Designing a minibinder against a gamma-glutamylcyclotransferase AIG2-like protein

Our target is a gamma-glutamylcyclotransferase AIG2-like domain-containing protein from Bacillales.

Target sequence: MVTLRVFVYGSLLPGQYNHGIAEPYIRSIVPGSVPGRLVEVTGQQYPALVRDEASARRQAVVRGCWLEVGFEGLAAMDALEDYCGIEESNDYIRVWTNDAFQAGLSGWVYLWESDRDCPPVLTDYWPEHRNQNKRG

Starting binder: QEEREEKAVIQALLKFIDAKFFKKHAAKFKFFDFDDDDSGKVSLKEFIEAILSDPDLSDDARSFLELVLEQLQ

Modelled complex:
């Protein structure tokens, strides 16, 4: 049985609003980190992971989770990225990457290679950013 | 269960490998048949090995397929 990994850092994270759509495909969840920085997609309630010169220069890291899935789960993640991505902003590319700190932990992540003038997320963890922006 | 996984592997490979790569290598292996026994026939493992031998395969696709191949052994 082949096990594959997709790194999630936004709405698919446990406790976030799209997690339930991925849940039938998830075999296990491993916390982790990948190189990059976050931006908030303009007009949307989800982030993009950005790997650009600024993220590389700062050696920036984003916290999230590796979802361990089979091939059906991998296909579902591609379809879900189309669903969650708006037509104009769903140009996420899929990149193979290693966890920033955990040797031997690797898989796919959906990201941008430019920030597209979207506002930066000042934390390395999307749910923390959302909590800080909640207003009482 | 294993047959459904192999079909999902083929579908995922088609998504990551453009039709040119698929045609280039699939012609060597007449067809991949999930309904047949795998004795004497082209296996998913052999199909992946043939793709991995192509120097034009992207680094990301290579890393993905190497992980898959490792788990099939």
């Amino acid at each position: 049985m082949v096990t594959l990994r997709v790194f999630v850092y936004g709405s698919l994270l446990p406790g976030q609003y799209n997690h339930g759509i991925a849940e039938p495909y998830i075999r296990s969840i491993v916390p982790g980190s990948v190189p990059g920085r976050l931006v908030e997609v303009t007009g949307q309630q989800y982030p993009a992971l950005v790997r650009d010169e600024a993220s590389a220069r700062r050696q920036a890291v984003v916290r999230g989770c590796w979802l361990e899935v089979g091939f059906e789960g991998l296909a579902a993640m591609d379809a879900l990225e189309d669903y969650c991505g708006i037509e104009e902003s769903n140009d996420y590319i899929r990149v193979w990457t290693n966890d920033a700190f955990q040797a031997g932990l690797s898989g796919w992540v959906y990201l941008w290679e430019s920030d597209r003038d979207c506002p930066p997320v000042l934390t390395d963890y999307w749910p923390e950013h959302r909590n800080q922006n909640k207003r009482g | 269960q294993e047959e459904r996984e192999e079909k999902a592997v083929i579908q995922a490979l088609l998504k990551f490998i453009d039709a040119k790569f698929f045609k280039k290598h699939a012609a060597k292996f007449k067809f991949f048949d999930f309904d047949d026994d795998d004795s004497g026939k082209v296996s998913l493992k052999e199909f992946i090995e043939a793709i991995l031998s192509d120097p034009d395969l992207s680094d990301d696709a290579r890393s993905f397929l190497e992980l898959v191949l490792e788990q099939l052994q």

Nothing here is measured: the structures are predicted, and each outcome reflects how a model rates that variant's interface.

1. We begin with F16T, D37P, S58N and D60N, which together score far above the starting design. In binder helix 1, Phe16 lies against the target's Leu74, Arg94 and Trp108; the smaller threonine keeps only Trp108. In helix 4, Asn60 retains aspartate's contacts with target Trp96 and Trp108, including a hydrogen bond to the Trp96 backbone, and adds Val95. A neutral amide may suit this greasy patch better than a charge. In the binder's loops, Pro37 stays clear of the target and Asn58 just grazes its Ile86. Elsewhere, binder Glu5 gains a hydrogen bond to the target's Val2 backbone and binder Lys15 reaches target Tyr83 and Gly85, while helix 4 loses some packing near its end. No single mutation can take the credit. All four carry forward in our reference, the best design so far.

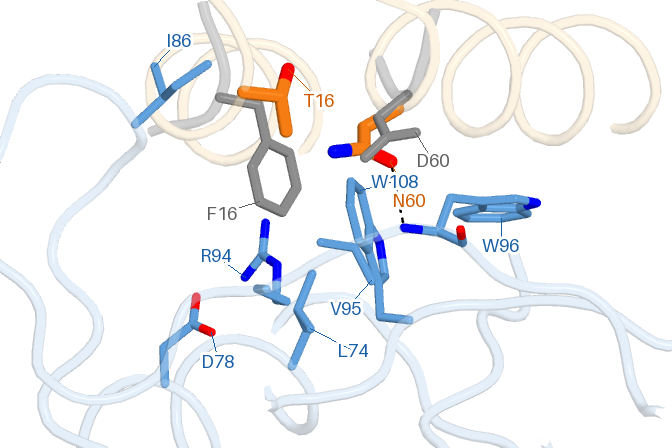
D60N and F16T near target Leu74, Arg94, Val95, Trp96 and Trp108, with old side chains gray, new ones orange and target residues blue. In every panel, a dashed line is a polar contact in that particular model; the discussion ignores those that don't recur across predictions.

2. Next come A8L and S63H, and the pair scores level with the reference. Position 8, in binder helix 1, touches target Phe71 as either alanine or leucine. Position 63, in helix 4, rests on target Trp96 as either serine or histidine. Binder Leu67 also picks up target Leu4, but the added bulk brings no apparent benefit, and we keep neither mutation.

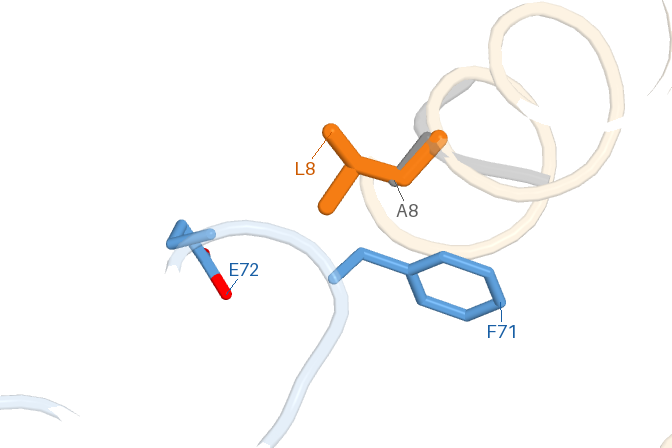
A8L beside target Phe71 and Glu72.

3. The combination of E5D, I17L, I51L and L67D is computed to be strongly unfavorable. The shorter Asp5 still touches target Met1 but loses the hydrogen bond to the Val2 backbone. In binder helix 4, Asp67 puts a carboxylate against target Trp96 where leucine offered a nonpolar surface. Either could explain the drop. Binder loop position 17 also gives up a faint contact with target Ile86, while position 51, in helix 3, stays off the interface. The reference stands.

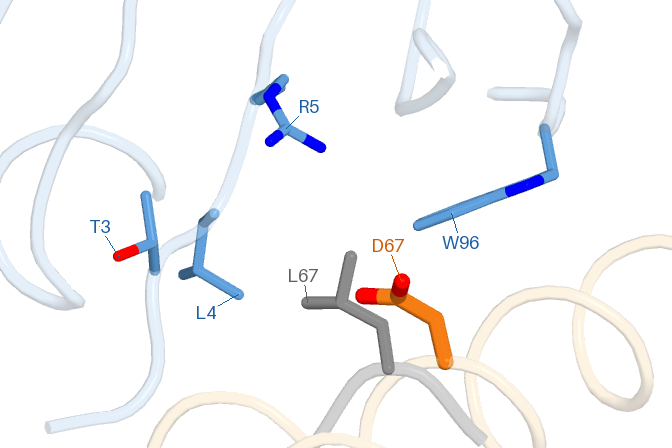
L67D with target Thr3, Leu4, Arg5 and Trp96.

4. With A8S, A19L, N60S and F64P, the design scores far below the reference and is dropped. The model cannot place this binder reliably, so we reason from the old contacts. Binder Phe64 sits among target Leu4, Phe71, Trp96 and Trp108; proline removes that ring and probably disrupts helix 4. Serine may be too short for Asn60's hydrogen bond. We cannot separate these effects from those at binder Ala8, on target Phe71, or binder Ala19, whose backbone bonds to target Glu87.

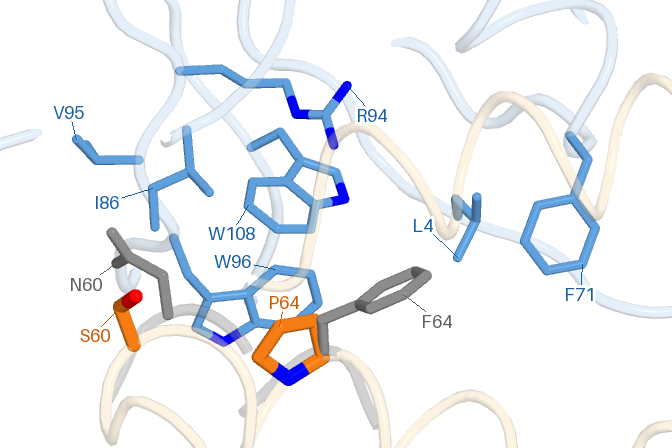
F64P and N60S with target Leu4, Phe71, Val95, Trp96 and Trp108.

5. Pairing A8S with L72M is computed to be neutral. Binder Ser8 meets target Phe71 just as alanine does, which suggests it was not the main problem in round 4. At the end of helix 4, Leu72 only brushes target Val2, and methionine makes no lasting contact, so little seems to be at stake there. The reference is unchanged.

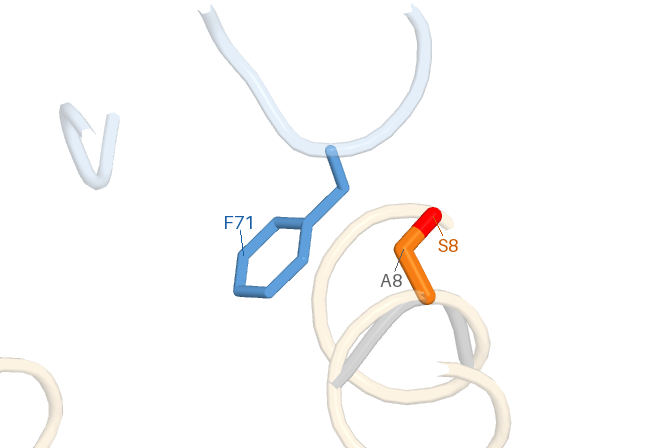
A8S next to target Phe71.

6. Now we try D18T and A19K, and the result scores above the reference. Asp18, in a binder loop, lies against target Glu87, bringing two negative charges together. Threonine keeps the contact without the charge. At position 19, in helix 2, the hydrogen bond to Glu87 comes from the binder's backbone and survives the switch to lysine. Relief of repulsion is a likely explanation, perhaps helped by the new positive charge, though no salt bridge appears. Both mutations enter the new reference.

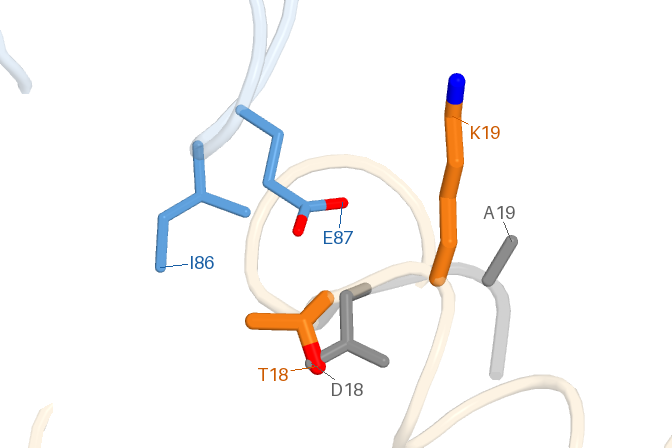
D18T and A19K beside target Ile86 and Glu87.

7. D59E together with S63H scores far below this reference. Both sit in binder helix 4, where position 59 has no stable target contact before or after. His63 extends from target Trp96 to Trp108, and binder Val68 gains target Phe71. But the binder shifts, and its Lys15 loses a salt bridge to target Asp78, packing against Gly85 and a backbone hydrogen bond with Ile86. Those losses plausibly outweigh the new packing, and we discard the pair.

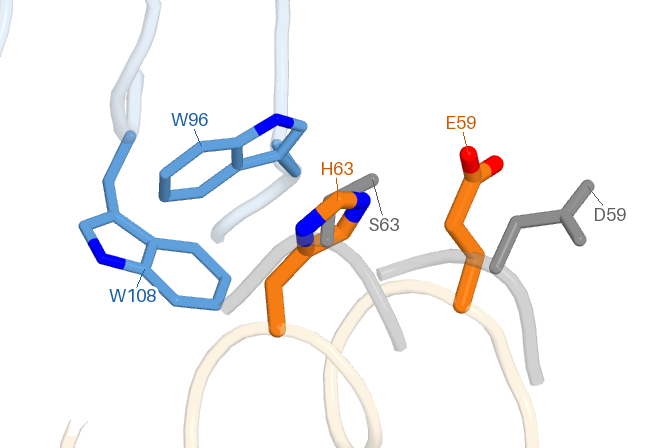
S63H and D59E with target Trp96 and Trp108.

8. Combining N60L with S63H is computed to be highly unfavorable, so the reference holds. No dependable binding pose emerges. In the reference, binder Asn60 and Ser63 both lie on target Trp96, with the asparagine bonding to its backbone. Leucine is similar in size, but its side chain cannot make that hydrogen bond. This is a reasonable suspect, although the histidine may contribute.

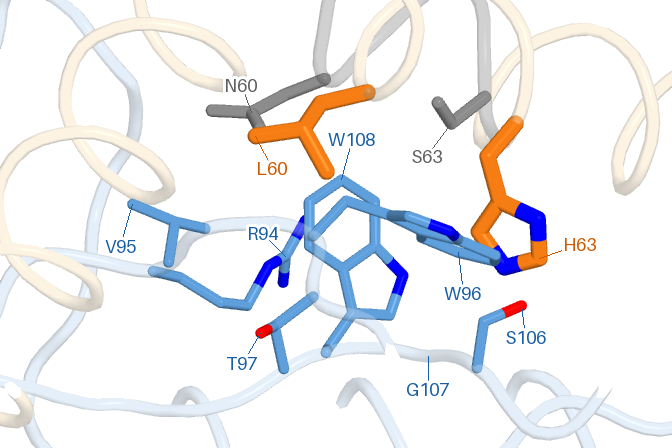
N60L and S63H, laid onto the reference pose, near target Val95, Trp96 and Trp108.

9. This round brings V9M, T16E, S63D and Q71N, which score far below the reference and are set aside. The variant's placement is uncertain. Binder Thr16 and Ser63 ordinarily touch target Trp108 and Trp96, respectively, and acids may be costly to bury against those rings. Methionine could also crowd the spot where binder Val9 meets target Phe71, and shortening binder Gln71 could break its hydrogen bond to the target's Thr3 backbone.

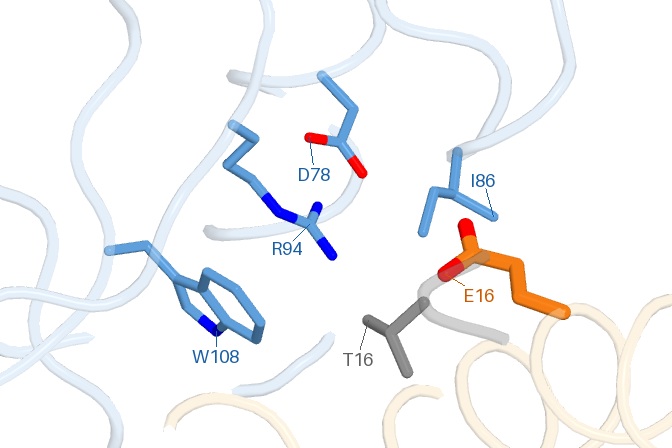
T16E, overlaid on the reference pose, with target Asp78, Ile86, Arg94 and Trp108.

10. The set A8L, T16D, K19S and F64M is computed to be very unfavorable, and none is kept. Without a trustworthy pose, we can only infer why. Binder Thr16, on target Trp108, again becomes an acid, which nearby target Asp78 might repel. Ser19 could keep its backbone bond to target Glu87 but removes a positive charge there. Leu8 was tolerated earlier, and Met64 replaces the binder's central aromatic ring with a flexible chain.

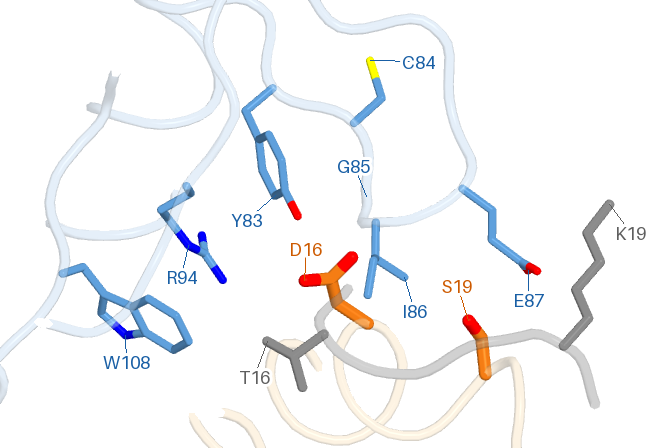
T16D and K19S, placed on the reference pose, near target Ile86, Glu87, Arg94 and Trp108.

11. A variant carrying R4Q, E5Y, N60A and L67A scores far below the reference. In binder helix 1, Gln4 loses arginine's salt bridge to target Glu72. Tyr5 keeps target Phe71 but gives up Met1 and Val2, including the backbone hydrogen bond. In helix 4, Ala60 retains only target Trp108, while Ala67 still touches Trp96. Polar links thus vanish from both helices, which probably explains the decline. We stay with the reference.

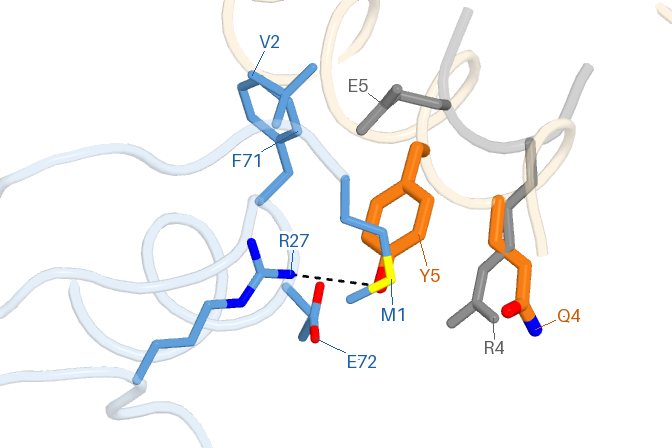
E5Y and R4Q with target Met1, Val2, Phe71 and Glu72.

12. I10L plus S63H is computed to be strongly unfavorable and is not carried forward. Position 10, in binder helix 1, has no persistent target contact in either form. His63 stays on target Trp96, and binder Lys15 even adds packing against target Tyr83. The contacts do not explain this result.

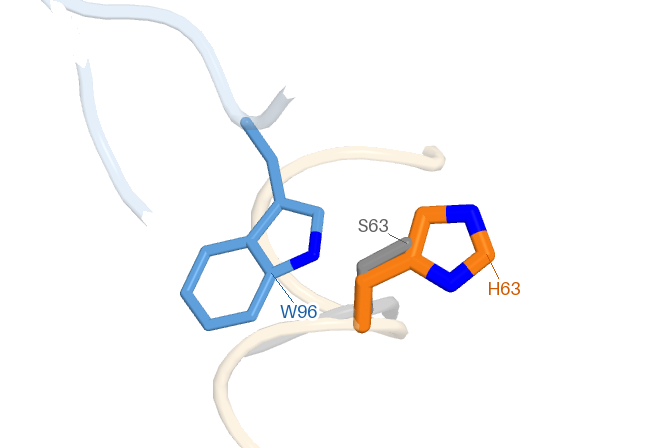
S63H beside target Trp96.

13. With E2V and F64M, the binder scores about the same as the reference. Its position 2, early in helix 1, remains off the interface. Met64 loses target Leu4 but keeps Phe71, Trp96 and Trp108, and some extra packing appears elsewhere. A large, flexible hydrophobic side chain can apparently stand in for the ring, making F64M a less likely sole cause in round 10. Neither mutation is adopted.

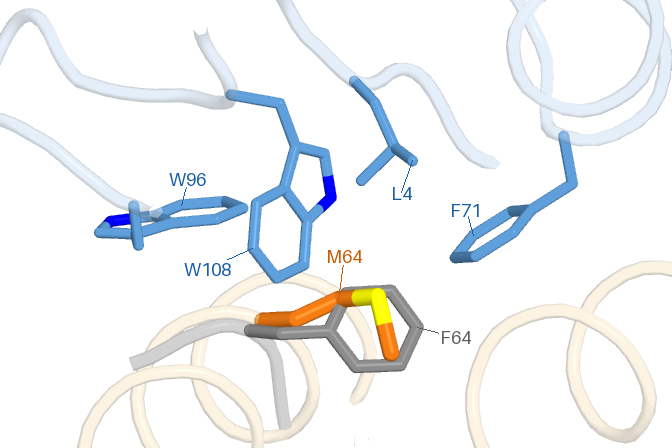
F64M among target Leu4, Phe71, Trp96 and Trp108.

14. A8L and S63H return, now on the round 6 reference, and are computed to make little difference. Binder Leu8 reaches target Glu72 as well as Phe71, and His63 keeps serine's partner, target Trp96. The reference stays. Since His63 is tolerated twice alongside Leu8, we cannot simply blame it for rounds 7, 8 and 12; its effect may depend on the accompanying mutation.

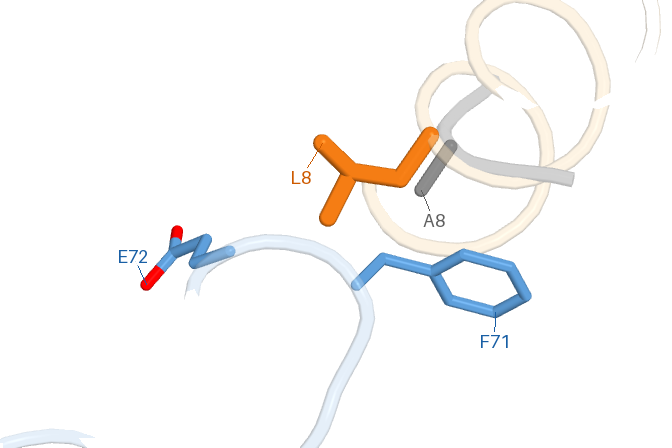
A8L with target Phe71 and Glu72.

15. Four mutations in binder helix 1, E5R, V9A, K15E and T16S, score far below the reference and are rejected. The model finds no convincing arrangement. Binder Lys15 normally pairs with target Asp78, so glutamate would turn attraction into repulsion. Arg5 may disturb the hydrogen bond to target Val2, while Ala9 and Ser16 offer less surface to target Phe71 and Trp108. Any of these could contribute.

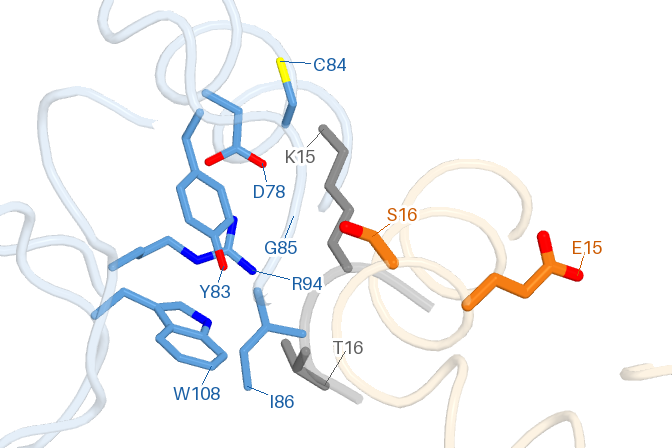
K15E and T16S, laid onto the reference pose, with target Asp78, Tyr83, Gly85, Ile86 and Trp108.

16. Next, F31A and K41I are computed to be highly unfavorable, leaving the reference in place. Neither binder Phe31, in helix 2, nor Lys41, in a loop, has a regular target contact, yet the variant cannot be positioned with confidence. The interface offers no explanation; removing a large aromatic side chain may unsettle the binder's own fold.

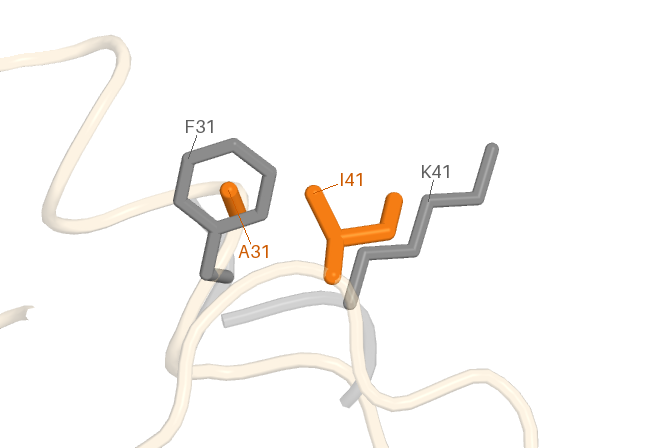
F31A and K41I, overlaid on the reference pose, with no target residue close enough to draw.

17. E5R, A12L, K19F and Q71N together score far below the reference and are not retained. The pose is again unreliable. Binder Ala12 lies against target Phe71, where leucine may not fit. Replacing binder Glu5 and Gln71 endangers their hydrogen bonds to the target backbone at Val2 and Thr3, and Phe19 removes the positive charge near target Glu87. These possibilities remain entangled.

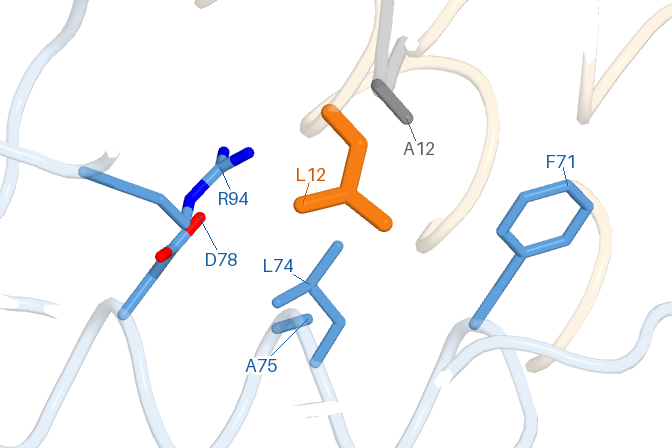
A12L near target Phe71, Leu74, Ala75 and Asp78.

The best design overall comes from round 6. It carries F16T, D18T, A19K, D37P, S58N and D60N, scores far above the start, and has a confidently predicted interface.

Final binder: QEEREEKAVIQALLKTITKKFFKKHAAKFKFFDFDDPDSGKVSLKEFIEAILSDPDLNDNARSFLELVLEQLQ

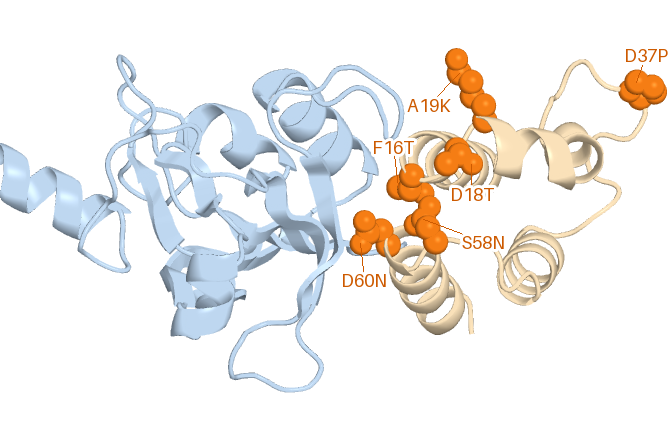
The whole final complex, with the target pale blue, the binder pale orange and side chains that differ from the start as orange spheres.

So what does this target want? The predictions favor two helices covering its aromatic residues Phe71, Trp96 and Trp108. Binder position 64 touches all three and calls for a large hydrophobic side chain, phenylalanine or methionine. The binder's Ala8, Val9 and Ala12 line target Phe71, with position 8 also accepting serine or leucine. Its Ser63 and Leu67 cover target Trp96, and its small, neutral Thr16 meets target Trp108.

Around that patch, the predictions favor polar side chains that reach the target's backbone: binder Asn60 to Trp96, Glu5 to Val2 and Gln71 to Thr3. They also favor complementing the target's acids, with binder Arg4 at Glu72, Lys15 at Asp78, and neutral or positive residues at binder positions 18 and 19 beside Glu87.

Because mutations always came in groups, the warnings are inferences. The predictions favor avoiding acids at binder positions 15, 16, 18 and 67, proline within helix 4, and replacements that sacrifice the hydrogen bonds at 5 and 60. Extra bulk at 8 and 63 brings no computed gain, and even positions away from the interface cannot be assumed free to change.